The target is a DUF6916 domain-containing protein from Gammaproteobacteria.

Target sequence: MNVAAQFPMPTFAQLQAADPYAFALWLGADNRVAIERVQLTQGVAMSARHECFLVFFALPAGLLPQQGVYRVIGPEQQEWLLLMTPVQPEPDGRHVLQAVLHREREPQP

Starting binder, a 92-residue minibinder: GPVRVEERDVTPEEAEKIIEEYASKGKVVVEDSELELFEVEDEDDDDDDNVILIYRFRNASGEVIKLIILFVDLAKEPNFNAQSFLIELLQQ

This is the structural model for those sequences.
């Protein structure tokens, strides 16, 4: 089984429905830091069966992130493993991590 | 297998040149940048399910230092998940 089976990927709908302030970044050893979802953007999907979206999380002031694989905690203790990259900081100076998600669409009701 | 991987150490200028070369071939998606999404042919391409995904990897200063280029055959991997694939690749 690959890593995705252990930590499922979020859907656009899950991220859109979540309170932007209900996210945290796992730092290990029972440490976590609150992060804010500051942007969620649709992208161009690779096929009709896929969705593509970009999610942006602002870190607390003073934290300087690096590109890497992060364990992100969402509402209701959902956990995701996301490859994230630092991008342009927020106007208030907070550093921002971006994840780009290309995944199969979930079936529509 | 159904995904071929190329990793290229690059300067920011080399990265943009490489991306432009692939963009001329169509079916290219550029990841990890809110500023650059190339068009991808999908449901209009009945016999050609090949796509190219290009990931920019950056240093702490935000400069691009590597491209990871994925050549994906969606006919063989219709449920391909780019994030999951890249995470597995980087953790090896």

Every structure and effect described here comes from computation, not measurement.

Assuming the binder acquires D42E, the complex is predicted to be about as stable as before. Binder position 42 lies in a loop, and neither Asp nor Glu keeps up any contact with the target. A longer side chain with the same charge presumably has little to alter there, and the starting design is retained.

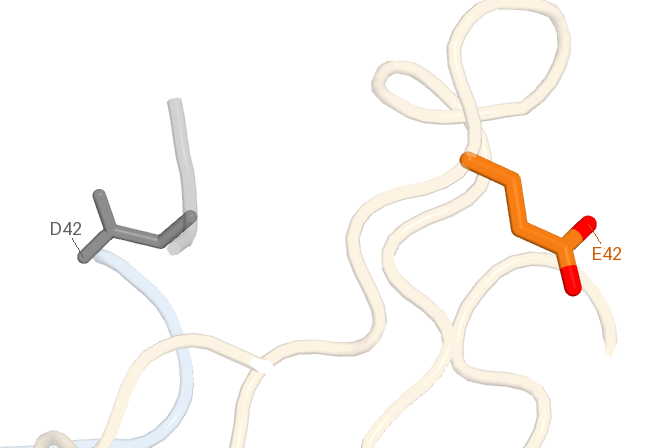
D42E with the old binder overlaid on the new pose, the old side chain gray and the new one orange; target residues, blue in close-ups, are too distant to appear. These views use one predicted model apiece and draw its polar contacts as dashes; the description keeps to bonds found in a majority of the models.

With F57V installed, the design is expected to be a superior binder. In the binder's fourth strand, Phe57 and Val57 both only graze target Gln67, so direct contacts do not explain the gain. Elsewhere, binder Glu34 acquires a backbone hydrogen bond to target Gln98, which may reflect a small shift in fit. This mutant becomes the best design so far.

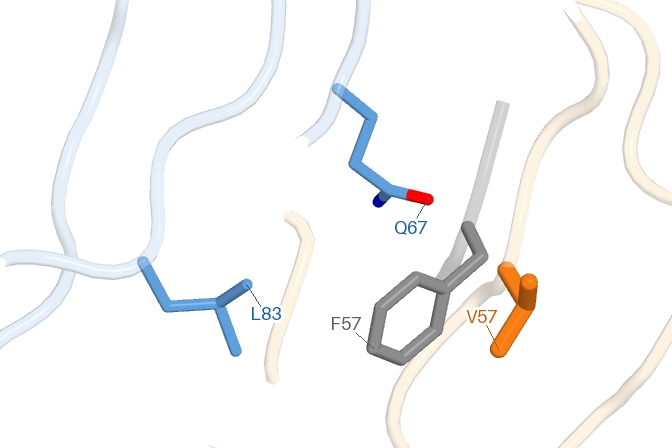
F57V beside target Gln67 and Leu83.

Taken together, N79K/Q83F appear to disfavor binding strongly in the prediction. Binder loop residue 79 rests against target Glu104 either way. In the binder's second helix, Gln83 packs against target Met9, Leu83 and Leu101 and hydrogen-bonds to the Leu83 backbone. Phe83 reaches target Met9, Leu82 and Leu101 but cannot make that bond, a plausible cost, though the two mutations are not separated. The bond from binder Glu34 to target Gln98 also disappears, and both mutations are dropped.

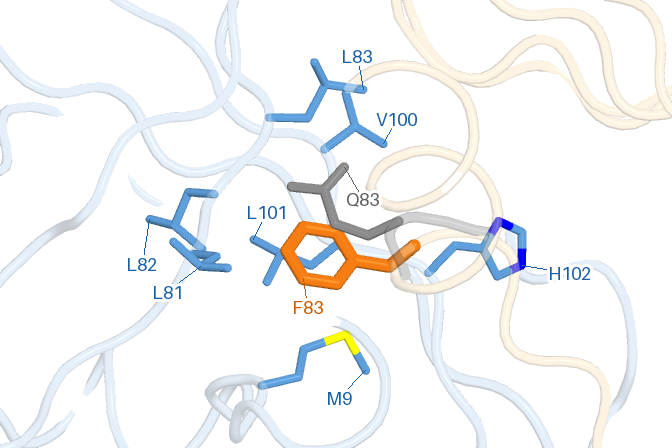
Q83F among target Met9, Leu81, Leu82, Leu83, Val100, Leu101 and His102.

For N79I, the computed result is a regression from the best design so far. Binder Ile79 lies against target Glu104 just as Asn79 does, so no lost contact accounts for it. A hydrocarbon side chain may simply be a poorer neighbor for a carboxylate than a polar amide is. Asn79 stays.

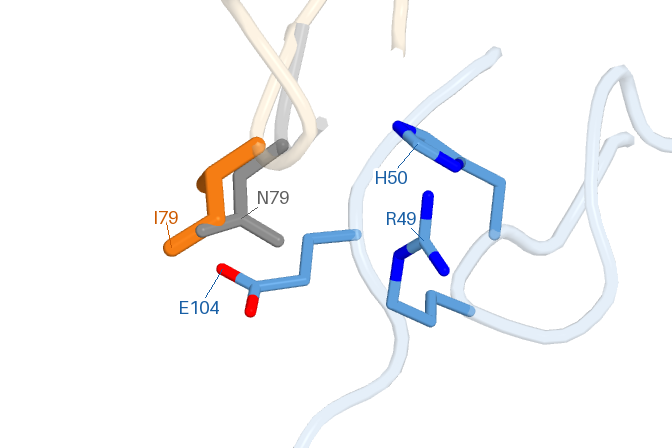
N79I near target Arg49, His50 and Glu104.

According to the prediction, F80Y/N81W makes the binder worse at holding the target. Binder loop residue Phe80 packs against target Met46 and makes a backbone hydrogen bond to His50, whereas Tyr80 meets target Met9 and Arg103. Binder Trp81, like Asn81, makes only glancing contacts. Binder Glu34 also loses its bond to target Gln98, and binder Glu88 leaves target Asn2. The bulkier pair seems to seat the loop differently, and is not kept.

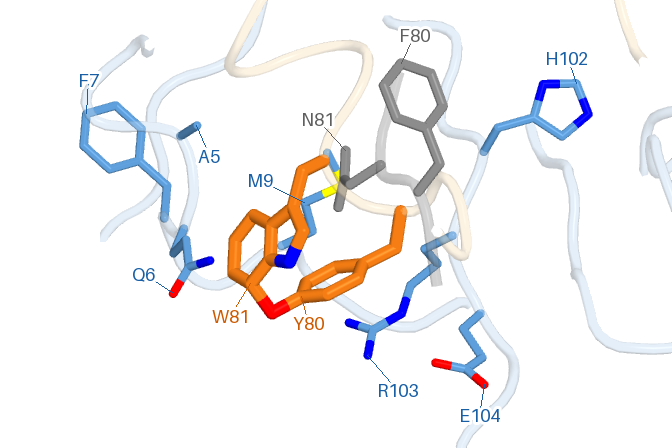
F80Y/N81W, old binder overlaid on the new pose, with target residues including Phe7, Met9, His102, Arg103 and Glu104.

The modelled outcome for L53R/R56P is severely impaired binding. In the binder's fourth strand, Leu53 covers target Met46 and Arg56 makes a backbone hydrogen bond to target Gln67. The mutant cannot be placed reliably, so its contacts are unknown. A charge on a hydrophobic patch could be responsible, as could proline, which lacks a backbone NH and tends to disrupt strands. Neither is carried forward.

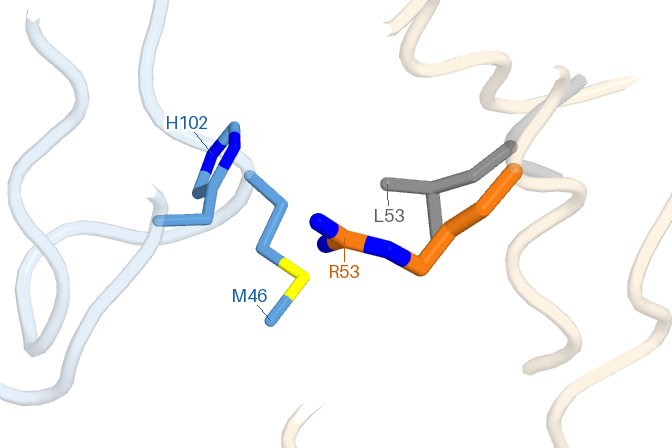
L53R with target Met46 and His102.

If the binder acquires A60V/N81Q, the complex is expected to be about as stable as before. Two faint loop contacts become firmer: binder Val60 settles against target Gln66, and binder Gln81 against target Arg103. Closer contact with these polar residues apparently adds little, and the best design so far still carries only F57V.

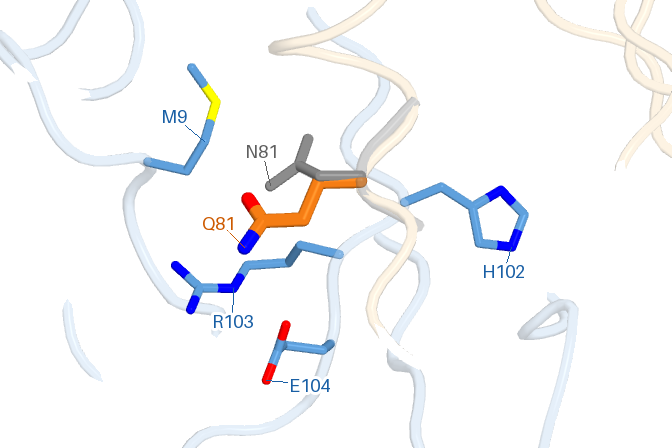
N81Q near target Met9, His102, Arg103 and Glu104.

With E34P/S84K installed, the design is predicted to be an equivalent binder. Binder loop residue Glu34 touches target Thr85 and makes the backbone bond to Gln98, and Pro34 trades both for target Leu54. Lys84, in the binder's second helix, leans on target Met9, which Ser84 only brushes, while binder Leu35 leaves target Val100. Gains and losses may cancel, and the pair is set aside.

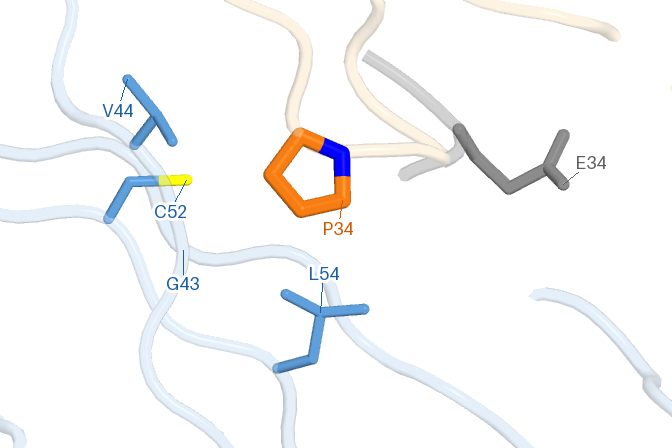
E34P, old binder overlaid on the new pose, with target Gly43, Val44, Cys52 and Leu54.

As a pair, D32E/F80G appear to disfavor modelled binding heavily. Binder loop residue Asp32 has a backbone hydrogen bond to target Gln98, and binder Phe80 engages target Met46 and His50, but neither replacement holds a lasting contact. Binder Glu34 and Asn79 also let go of target Gln98 and Glu104, respectively. Glycine removes the ring and probably loosens its loop, although D32E may share the blame. Both are discarded.

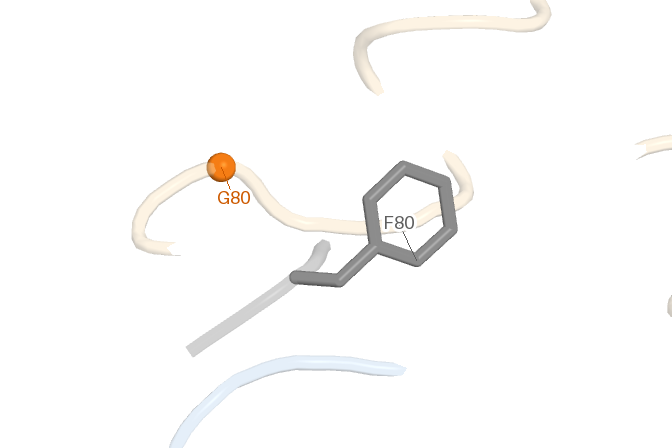
F80G, old binder overlaid on the new pose, with no target residue near enough to draw.

For E34D/L37V, the computed result is essentially no change from the best design so far. Binder Asp34 exchanges the backbone bond to target Gln98 for hydrogen bonds to Gln67 and Thr85, and binder Arg58 gains contact with target Gln67. In the binder's third strand, the shorter Val37 only skims target Met46 and His102, where Leu37 packs. This looks like an even trade, and the mutant is not adopted.

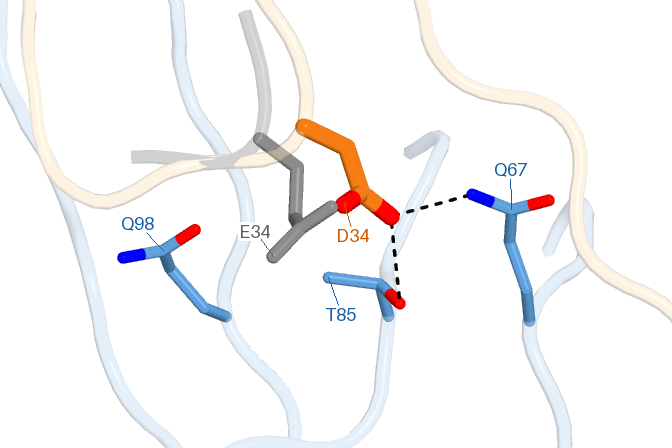
E34D with target Gln67, Thr85 and Gln98.

According to the prediction, S33D/F80R leaves the binder worse at holding the target. Binder Asp33 loses the light contacts that Ser33 makes from its loop with target Leu54, Gln98 and Val100, and binder Glu34 loses its backbone bond. Binder Arg80 abandons target Met46 and His50 for Glu104. That opposite charge seemingly fails to make up for the losses, and neither mutation is kept.

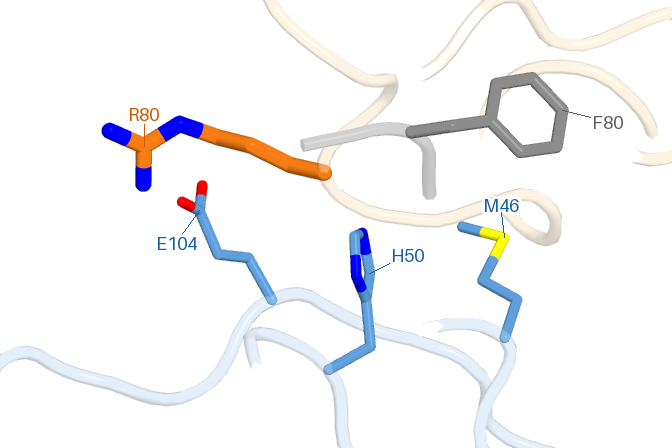
F80R with target Met46, His50 and Glu104.

The modelled outcome for L37V/N81D is improved binding. Binder Val37 keeps target His102 but gives up Met46, and binder Glu88 leaves target Asn2. Binder Asp81 now sits against target Arg103, which Asn81 hardly reaches. Charge attraction is an appealing explanation, since the mutant with neutral Gln81 makes that contact without a gain, but N81D is not tested alone. Both mutations join F57V in the best design so far.

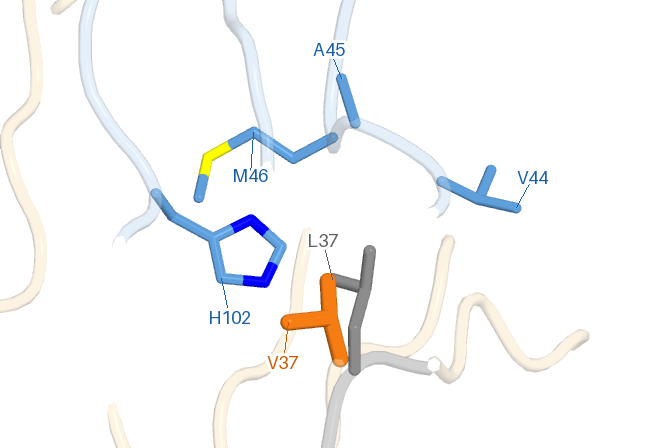
L37V with target Val44, Ala45, Met46 and His102.

Assuming the binder acquires V29I/S84K, the complex is predicted to be more stable. In the binder's second strand, the extra carbon of Ile29 turns a marginal contact with target Val44 into hydrophobic packing. Binder Lys84 again lies against target Met9, perhaps through its aliphatic stem, while binder Ala60 slips off target Gln66. Either new contact could contribute, and both mutations are carried forward.

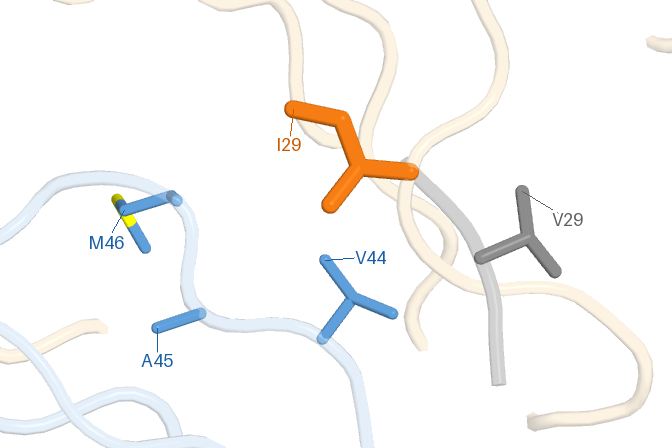
V29I beside target Val44, Ala45 and Met46.

With L74F installed, the design is expected to be an inferior binder. Binder loop residue Leu74 rests on target Met46, and Phe74 adds target Ser47 and His50, yet binder Val30 loses target Cys52. The larger ring may push the neighboring surfaces out of fit despite touching more residues itself. Leu74 stays.

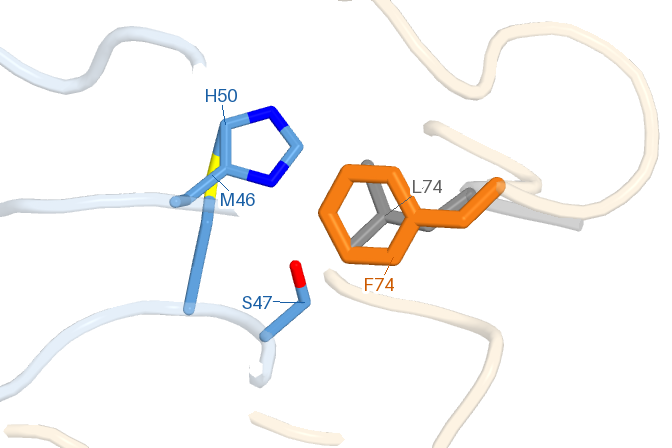
L74F with target Met46, Ser47 and His50.

Taken together, E34D/D81N appear to disfavor binding in the prediction. Binder Asp34 again bonds to target Gln67 and Thr85, and binder Arg58 meets Gln67. Binder Asn81 still touches target Arg103, but without a charge. Nearby, binder Leu35 and Lys84 lose target His102 and Met9, respectively, and binder Gln83 loses a hydrogen bond to the target Val100 backbone. Since E34D is tolerated alongside L37V, removing the charge is the likelier cause, though unproven. The pair is rejected.

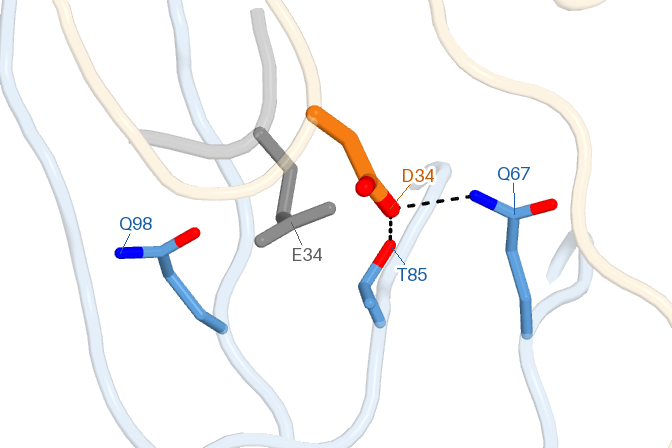
E34D alongside target Gln67, Thr85 and Gln98.

For E34P alone, the computed result is about level with the best design so far. Binder Pro34 forfeits the backbone bond to target Gln98 but packs against Thr85, Gln98 and Val100, while binder Val30 loses target Cys52. That hydrogen bond therefore seems replaceable by packing. With nothing gained, Glu34 remains.

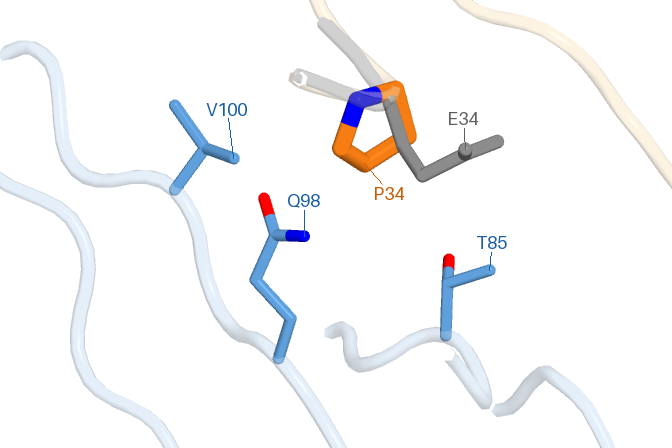
E34P with target Thr85, Gln98 and Val100.

The best design overall carries V29I/L37V/F57V/N81D/S84K. It is predicted to bind far better than the starting design, and its interface is modelled with confidence.

Final sequence: GPVRVEERDVTPEEAEKIIEEYASKGKVIVEDSELEVFEVEDEDDDDDDNVILIYRVRNASGEVIKLIILFVDLAKEPNFDAQKFLIELLQQ

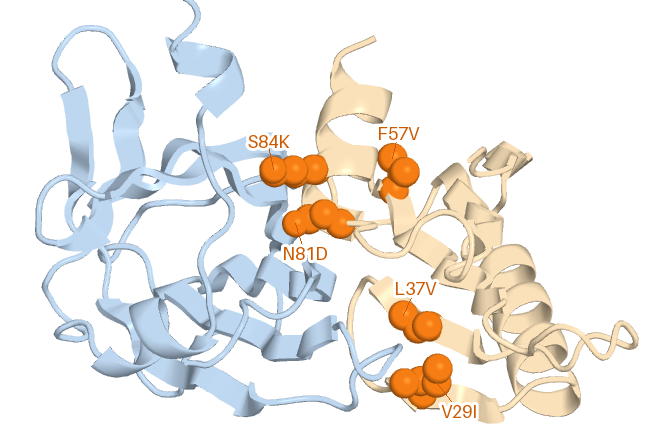
The whole final complex, with the target pale blue, the binder pale orange and the side chains that differ from the start as orange spheres.

Against this target, the predictions favor a binder that covers two hydrophobic areas. Binder Val51, Leu74 and Phe80 gather around target Met46, with binder Ile29 on nearby Val44. From the binder's second helix, Leu86, Ile87 and Leu90 cover target Val69 and Leu81 to Leu83, while binder Lys84 lies on target Met9. Hydrogen bonds accompany this packing: binder Gln83 reaches the backbone of target Leu83 and Val100, binder Ala82 pairs backbone to backbone with target His102, and binder Tyr55, Arg56 and Arg58 engage target Gln67.

In the binder loop before that helix, the predictions prefer polar Asn79 beside target Glu104, Phe at position 80 and, probably, acidic Asp81 against target Arg103. Binder position 34 is tolerant, and Val suffices at positions 37 and 57. Modelled binding suffers with Ile at binder position 79 or Phe at 74. It also falls in every paired mutant that replaces binder Phe80 or Gln83, and when Arg53 and Pro56 enter the fourth strand together, so the predictions favor leaving those residues intact.